Problem and Solution: Reading a Designed Interface, Edit by Edit

Target, a polyketide cyclase / dehydrase and lipid transport protein from Rhodobacterales (possibly one domain of it): MEFATSDDIEAPIEHVFDQVTDFATFERSIMRRGGDVERIAGGDAAVVGTKWHVKFLLRGAERSVNAEIGEVNKPTGLTIEITSKSADATMLIELIALSRARTRLNCKFVAKAKTIAAKVMFQSVRFSRQKSQAHFKSIVSGFAKDVETRYRG
Starting design, a 92-residue minibinder: SAFEELMKSSIKEVAKDFGISEKKVKKILDANGLVIRTDFKYFLPQDYDEIYKQTRKVGKENPEMKKFADNLLDAFDIYAAPDIANKLIYGN

Modelled complex:
Amino acid sequence: MEFATSDDIEAPIEHVFDQVTDFATFERSIMRRGGDVERIAGGDAAVVGTKWHVKFLLRGAERSVNAEIGEVNKPTGLTIEITSKSADATMLIELIALSRARTRLNCKFVAKAKTIAAKVMFQSVRFSRQKSQAHFKSIVSGFAKDVETRYRG
Amino acid sequence: SAFEELMKSSIKEVAKDFGISEKKVKKILDANGLVIRTDFKYFLPQDYDEIYKQTRKVGKENPEMKKFADNLLDAFDIYAAPDIANKLIYGN
């Protein structure tokens, strides 16, 4: 299962990379909204092997996932590995400098099933791929807009 | 089709693990909107609040299917990871 999208950001690649890797800000935002994020490994910088256990409530049920930084190529990209008992996913983030003040953000989300239940689930989403792709694009575009706004003020 | 074979294998696995009939497994899943059908009714993951609700109901009301329900919920968490992150970070 795979989704990919691009968005252009009116900001330098260094700014975009700093925003994408500002893990402390993401952690604070998650905790502010009632999530429980625990940094299991890594420091205060974008480092391969930085790892979190994230707990959250969804409709009154506690859910959890693990996340880990897989690769970092500053300032051009990183990967985030997301794991559970039934499935794994990779978020691939690539940054391309289009100019000194303009960056292309490429995001790719690839999920792989580890159980029969997960295989059934991922096969079912194929029938709504266009809608799921549009939703993924909307999420990434919202993030890209936030990054751009923070640069311009 | 390969999809129909995967669906049959999933039902067989659950029936085998809990010593219940495949017909009963299919009936319970269908009654809760969790059976993927070739007749134009599909499991739609973008409405994951409803999927979470129905899947938890199946696991609660049918202890013999709790392992399958839990595995399905874990898969939805991974599928919905961008949505969950968007909600936790931005409140969307």

No structure or outcome described here has been tested in the laboratory; all of them are computed, model-based predictions.

Problem: Should tyrosine 42 to histidine (helix 2), aspartate 77 to arginine and proline 82 to leucine (both helix 4) be avoided when made together in the incumbent, the best design so far?

Solution: Yes, predicted binding drops very sharply. In the incumbent, the binder's Tyr42 has no steady contact, Asp77 forms a salt bridge with the target's Arg63, and Pro82 rests against the target's Phe109 and Phe136. With all three edits the model no longer settles on a trustworthy placement, so the new contacts can't be read. Setting a positive arginine where an acid had faced Arg63 probably hurts, but the round can't divide the blame. The incumbent stands.

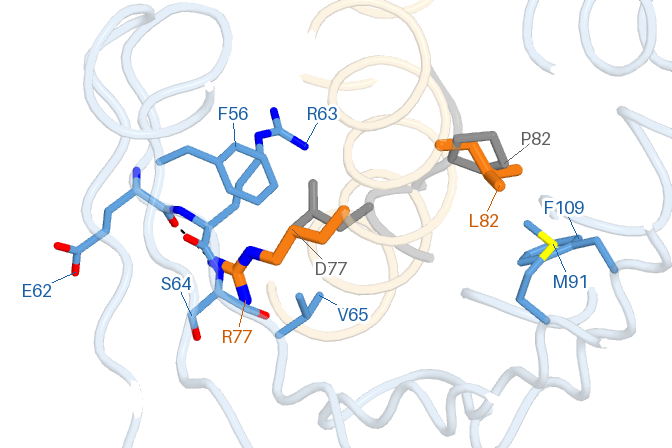
Close-up of proline 82 to leucine and aspartate 77 to arginine, with the old side chains gray, the new ones orange and target residues including Arg63, Met91 and Phe109 blue. Only one of the repeated predictions is pictured each time, with dashes for its possible hydrogen bonds; the text goes by what most predictions agree on, which may be fewer bonds.

Problem: Please excuse the basic question, but what does alanine 2 to lysine, near the start of helix 1, do to affinity for the target?

Solution: It is predicted to leave it alone. Neither Ala2 nor Lys2 keeps a steady contact with the target in these models, so the swap likely has little to act on. Two contacts fade elsewhere, the binder's Arg56 with the target's Ala61 and the binder's Leu73 with the target's Arg63. The edit is not carried forward.

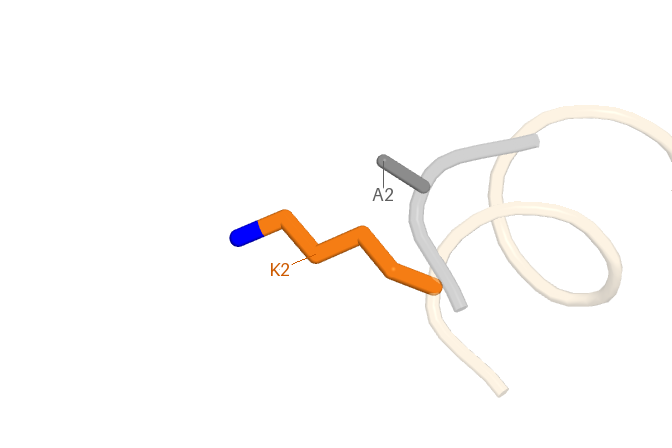
Close-up of alanine 2 to lysine, with the old binder laid onto the new pose and no target residue close enough to be drawn.

Problem: Might the aspartate 74 to glutamate variant, changed on helix 4, be expected to bind the target more poorly?

Solution: No; predicted binding is similar. Asp74 makes a salt bridge with the target's Arg63 and touches Ser86. The longer Glu74 gives up the salt bridge, but its side chain hydrogen-bonds to Ser86 and to that residue's backbone, and it also touches Ser84 and Lys85. The binder's Leu73 loses its contact with Arg63. The new hydrogen bonds may offset the lost charge pairing. The incumbent keeps Asp74.

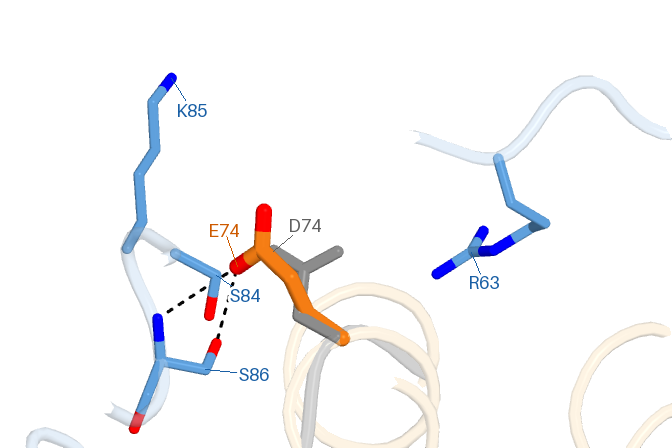
Close-up of aspartate 74 to glutamate, with the target's Arg63, Ser84, Lys85 and Ser86.

Problem: Good or bad for binding: aspartate 49 to asparagine on helix 3, together with leucine 73 to isoleucine and phenylalanine 76 to tyrosine on helix 4?

Solution: Neither good nor bad, by the model's estimate. Asn49 still touches the target's Arg59 but, being uncharged, loses the salt bridge Asp49 had there. Ile73 stays against Arg63, and Tyr76 against Met121, just as the old residues did. Elsewhere, the binder's Ser10 gains Val120, while Tyr52 loses Leu58 and Arg56 loses Ala61. The Arg59 salt bridge may count for little, unless another edit masks its cost. None of the three is kept.

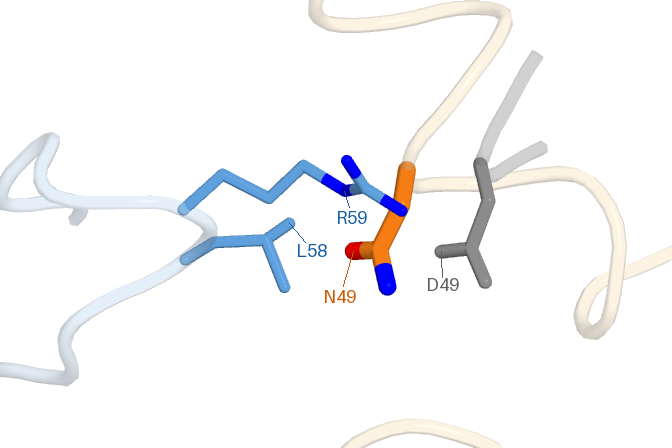
Close-up of aspartate 49 to asparagine, with the target's Leu58 and Arg59.

Problem: I'm curious, and would appreciate your insight, about whether asparagine 71 to aspartate, on helix 4, leaves the target bound more firmly than the incumbent does.

Solution: Yes, more firmly, according to the prediction, and by a plain margin. Asn71 offers a backbone hydrogen bond to the target's Ser86. Asp71 keeps that bond and adds a contact with Thr115. The binder's Leu6 also reaches Phe127, though Tyr48, Leu73 and Ala81 each lose a contact. The touch on Thr115 may help, but the contacts only partly explain the gain. As the only edit in the round, it takes the credit, and Asp71 joins the incumbent.

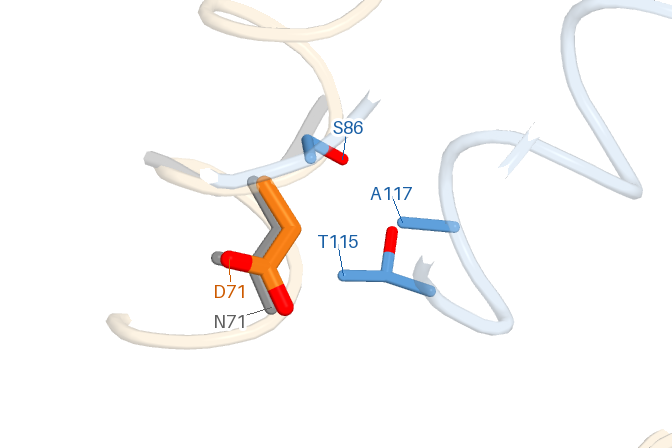
Close-up of asparagine 71 to aspartate, with the target's Ser86, Thr115 and Ala117.

Problem: Verdict on alanine 2 to lysine (helix 1), glutamine 46 to glutamate (a loop) and phenylalanine 76 to leucine (helix 4)?

Solution: Neutral, as predicted for the set. Positions 2 and 46 have no steady contact with the target before or after. Leu76 rests on the target's Met121, as Phe76 did. Both are greasy side chains, which probably explains why Met121 accepts either. The incumbent is unchanged.

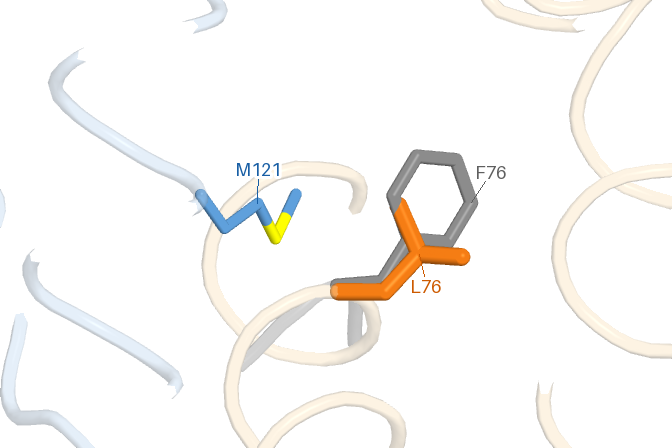
Close-up of phenylalanine 76 to leucine, with the target's Met121.

Problem: Should aspartate 39 to phenylalanine on helix 2, with alanine 75 to glycine and phenylalanine 76 to leucine on helix 4, be avoided?

Solution: No, the trio is predicted to boost binding, and by a large margin. Asp39 has no steady contact, whereas Phe39 lies against the target's Met121. Ala75 touches Ala118 and Phe122; Gly75, with almost no side chain, only comes near them. Leu76 keeps Met121. On helix 1, the binder's Glu5 gains Phe127, Glu13 gains Gln123, and Ser9 hydrogen-bonds to Gln123. In exchange, Leu44 loses Lys131, Pro45 loses His135, and Asp71 loses its backbone hydrogen bond to Ser86. Trading a charge for a greasy ring beside Met121 is a plausible source of the gain, but the edits arrive together and none can claim it. All three are carried forward.

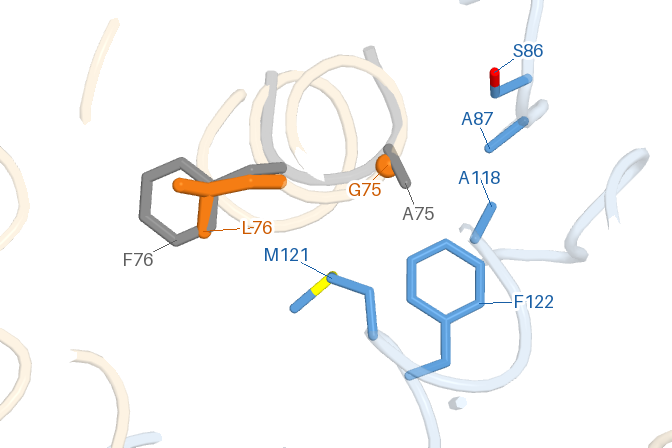
Close-up of alanine 75 to glycine and phenylalanine 76 to leucine, with the target's Ser86, Ala87, Ala118, Met121 and Phe122.

Problem: Please excuse the basic question, but what do alanine 2 to tyrosine (helix 1), leucine 73 to lysine and tyrosine 79 to phenylalanine (both helix 4) do to affinity for the target?

Solution: Together they are predicted to leave it alone. Ala2 now touches the target's Phe127, and so does Tyr2. Leu73's backbone hydrogen bond to Arg63 gives way to a lysine of like charge nearby. Phe79 keeps Met1, Phe3, Met121 and Val125 but, lacking the hydroxyl, loses the hydrogen bond to Ser132. Elsewhere, the binder's Ser9 hydrogen-bonds to Arg126 and Leu76 loses Met121. Greasy contact probably does most of the work at position 79. The incumbent stands.

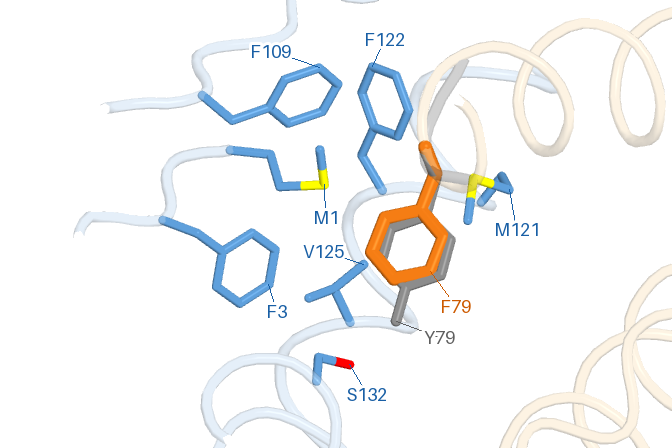
Close-up of tyrosine 79 to phenylalanine, with target residues including Met1, Phe3, Met121, Val125 and Ser132.

Problem: Might the variant with aspartate 17 to glutamine (helix 1), phenylalanine 39 to leucine (helix 2) and isoleucine 89 to leucine (helix 4) be expected to bind the target more poorly?

Solution: No; binding is expected to be similar. Asp17's salt bridge with the target's Lys119 is replaced by side-chain hydrogen bonds from Gln17 to Lys119 and to the backbone of Ala113. Leu39 keeps Met121. Leu89 keeps Phe26, Ile30 and the backbone hydrogen bond to Arg33. Elsewhere, the binder's Asp49 loses its salt bridge with Arg59, and Phe40 loses Ser124. Leucine and isoleucine are alike in size and greasiness, which likely makes position 89 forgiving of this swap. Nothing is carried forward.

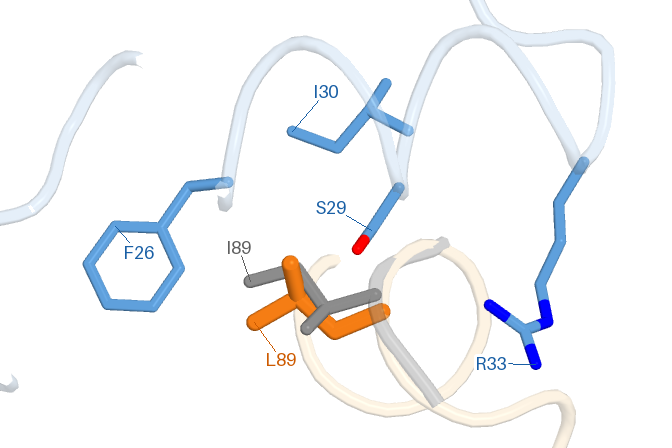
Close-up of isoleucine 89 to leucine, with the target's Phe26, Ser29, Ile30 and Arg33.

Problem: Good or bad for binding: phenylalanine 39 to histidine (helix 2), aspartate 49 to tyrosine (helix 3) and glycine 75 to alanine (helix 4)?

Solution: Neither good nor bad, the model predicts. His39 holds on to the target's Met121 and adds a hydrogen bond to Ser124. Tyr49 still touches Arg59 but can't form Asp49's salt bridge. Ala75 touches Ala118, Met121 and Phe122, which Gly75 merely approaches. Against that, the binder's Leu72 loses Ala117, Asp74 loses a hydrogen bond to Ser86, and Leu76 loses Met121. Gains and losses may simply cancel. The incumbent keeps its residues.

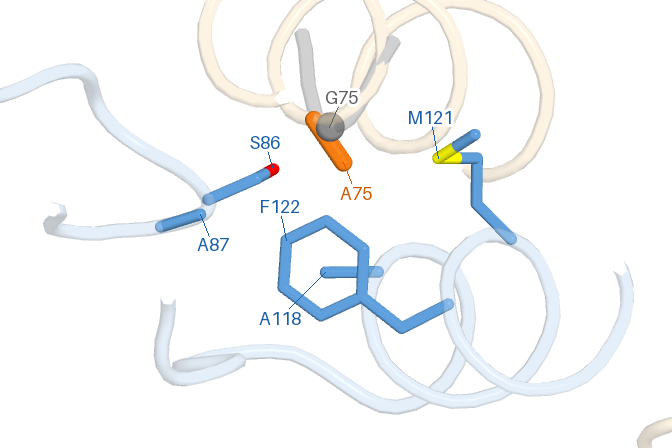
Close-up of glycine 75 to alanine, with the target's Ser86, Ala87, Ala118, Met121 and Phe122.

Problem: I'm curious, and would appreciate your insight, about whether arginine 56 to methionine (helix 3), with aspartate 71 to tyrosine and isoleucine 89 to leucine (both helix 4), leaves the target bound more firmly than the incumbent does.

Solution: No, just as firmly, on the model's reckoning. Met56 touches the target's Ala61, as Arg56 did. Asp71 hydrogen-bonds to Ser86 through its side chain; Tyr71 does so through its backbone, and both touch Thr115. Leu89 repeats every contact of Ile89. The binder's Asp74 loses a hydrogen bond to Ser86, and Leu76 loses Met121. With Ser86 and Thr115 still engaged, a charge at position 71 may not be essential. The incumbent stands.

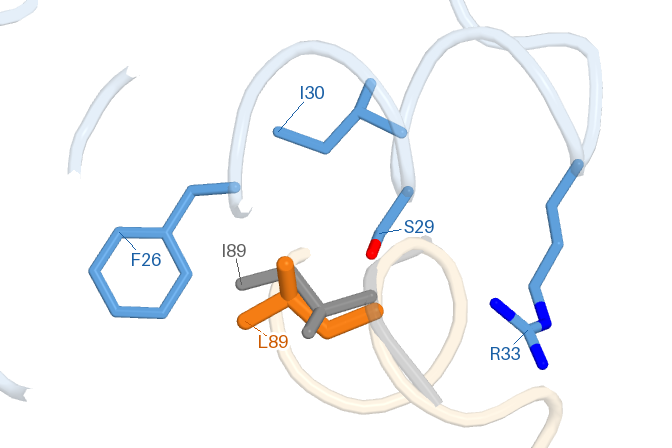
Close-up of isoleucine 89 to leucine, made alongside arginine 56 to methionine and aspartate 71 to tyrosine, with the target's Phe26, Ser29, Ile30 and Arg33.

Problem: Verdict on alanine 2 to isoleucine (helix 1), proline 82 to aspartate and isoleucine 89 to leucine (both helix 4)?

Solution: Detrimental, by a plain predicted margin. Ile2 keeps the target's Phe127, and Leu89 keeps all of Ile89's contacts. Pro82 touches Met91, Phe109 and Phe136; Asp82 keeps only Phe136 and picks up Ile139. Elsewhere, the binder's Tyr52 and Asp77 lose contact with Arg63, and Ile78 loses Ile82. A charged aspartate probably suits these greasy neighbors poorly, though the round doesn't isolate it. None of the edits is kept.

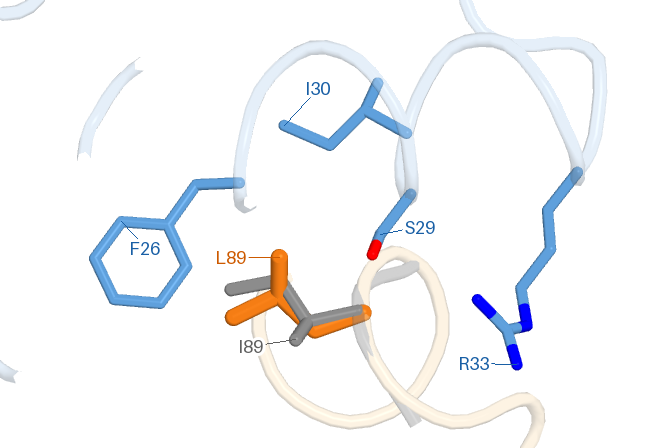
Close-up of isoleucine 89 to leucine, made alongside alanine 2 to isoleucine and proline 82 to aspartate, with the target's Phe26, Ser29, Ile30 and Arg33.

Problem: Should valine 14 to glutamate (helix 1), phenylalanine 39 to aspartate (helix 2) and arginine 56 to phenylalanine (helix 3) be avoided?

Solution: Yes, predicted binding drops very sharply. Val14 touches the target's Ile116 and Lys119, while Glu14 only skims Ala117. Phe39 rests on Met121, but Asp39 merely comes near Phe127. Phe56 hardly meets Ala61, which Arg56 had touched. The binder's Ala2 and Glu5 both lose Phe127, and Leu6 loses Ser124, outweighing a few new contacts elsewhere. Two acids replacing greasy side chains is the likeliest trouble, though the three edits can't be separated. The incumbent stands.

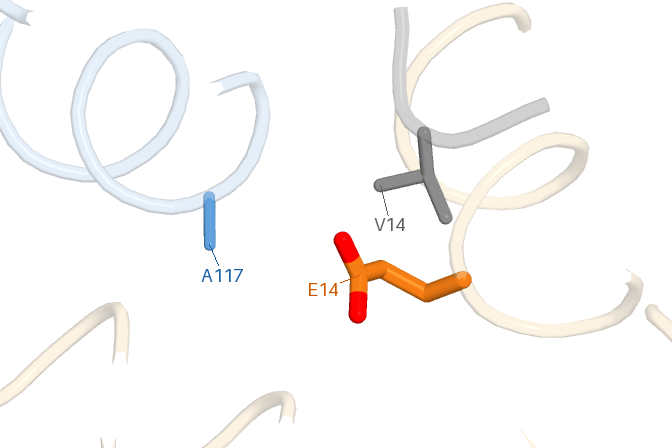
Close-up of valine 14 to glutamate, with the old binder laid onto the new pose and the target's Ala117.

Problem: Please excuse the basic question, but what does tyrosine 52 to arginine, on helix 3, do to affinity for the target?

Solution: It is predicted to leave it alone. Tyr52 touches the target's Leu58 and Arg63; Arg52 keeps only Leu58. Meanwhile, the binder's Asp74 gains side-chain hydrogen bonds to Ser84 and to the backbones of Lys85 and Ser86, while Leu76 loses Met121 and Ile78 loses Ala89. Those new bonds may pay for the contact lost at Arg63. Tyr52 stays in the incumbent.

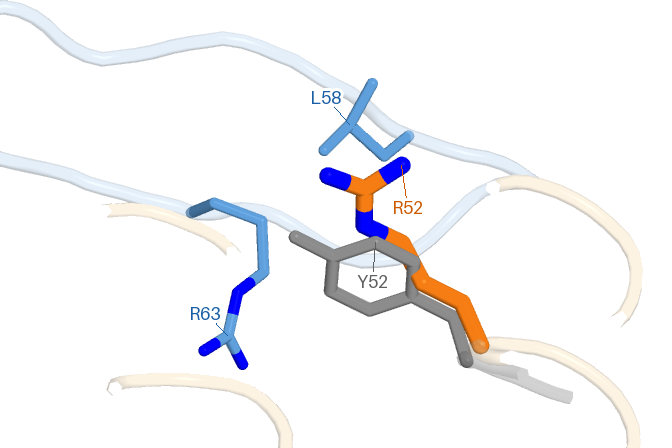
Close-up of tyrosine 52 to arginine, with the target's Leu58 and Arg63.

Problem: Might the variant with leucine 44 to lysine (helix 2), isoleucine 78 to tyrosine and isoleucine 89 to valine (both helix 4) be expected to bind the target more poorly?

Solution: Yes, much poorer binding is expected. Leu44 touches the target's Phe127; Lys44 touches nothing steadily. Val89 keeps Phe26 and the backbone hydrogen bond to Arg33, but loses Ile30. Tyr78 actually gains partners, including Asp88, Ala111, Phe122 and hydrogen bonds at Ser84 and Ala87, while losing Thr83. The contacts therefore don't account for so large a fall. A bulkier residue at 78 may fit badly despite its extra contacts, but that is a guess. The incumbent is unchanged.

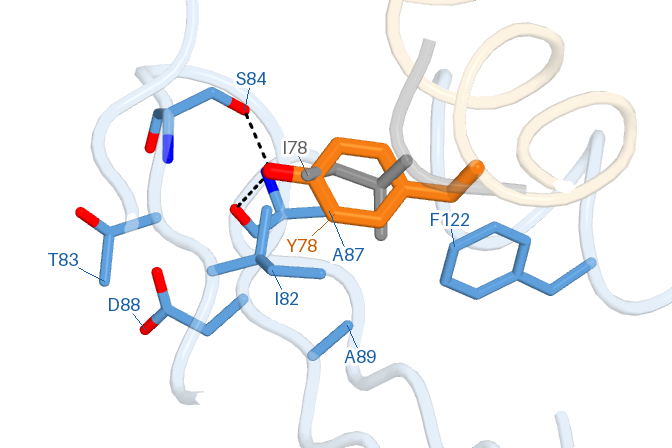
Close-up of isoleucine 78 to tyrosine, with target residues including Ile82, Ser84, Ala87, Ala89 and Phe122.

Problem: Good or bad for binding: glutamate 13 to alanine, on helix 1?

Solution: Neither good nor bad, on prediction. Glu13 and Ala13 both touch the target's Gln123, so the acid's charge probably does no essential work here. The binder's Leu73 loses its backbone hydrogen bond to Arg63. Glu13 remains.

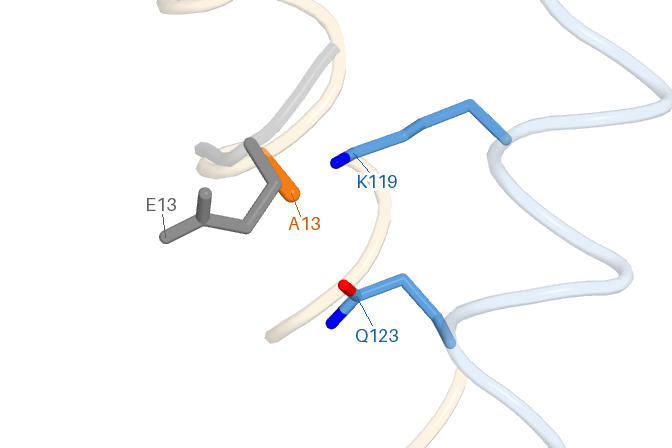
Close-up of glutamate 13 to alanine, with the target's Lys119 and Gln123.

The best design overall is therefore the incumbent carrying Phe39, Asp71, Gly75 and Leu76. It is predicted to bind far better than the start, through an interface modelled with confidence.

Final design: SAFEELMKSSIKEVAKDFGISEKKVKKILDANGLVIRTFFKYFLPQDYDEIYKQTRKVGKENPEMKKFADDLLDGLDIYAAPDIANKLIYGN

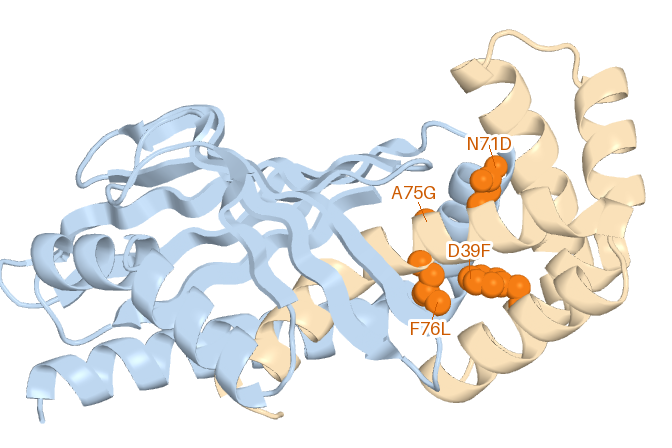
The whole final complex, with the target pale blue, the binder pale orange and the side chains that differ from the start shown as orange spheres.

What does this target want from a binder? The predictions favor a largely greasy face with a few well-placed acids. On helices 1 and 2, Leu6, Val14, Phe39, Phe40, Phe43 and Leu44 meet the target's helix around Ile116 to Phe127. Greasy side chains look right there, and the sets that put an acid at 14 and 39, or a lysine at 44, fare far worse. Position 39 seems to tolerate leucine or histidine.

On helix 4, Ile78, Pro82 and Ile89 carry much of the contact. Leucine is tolerated at 89, while valine appears only in a set that fails badly. Both sets that replace Pro82 are predicted to lose, so keeping it is prudent, if not proven. The same caution covers tyrosine at 78.

Acids at 74 and 77 suit the target's Arg63. Glutamate also serves at 74, while arginine at 77 is best avoided, although it was tried only in company. Aspartate at 71 is the one gain pinned to a single edit, beside Ser86 and Thr115. Glycine at 75 has no proven advantage over alanine, and positions 2, 13, 49 and 52 accept varied side chains, so they look like poor places to seek large gains.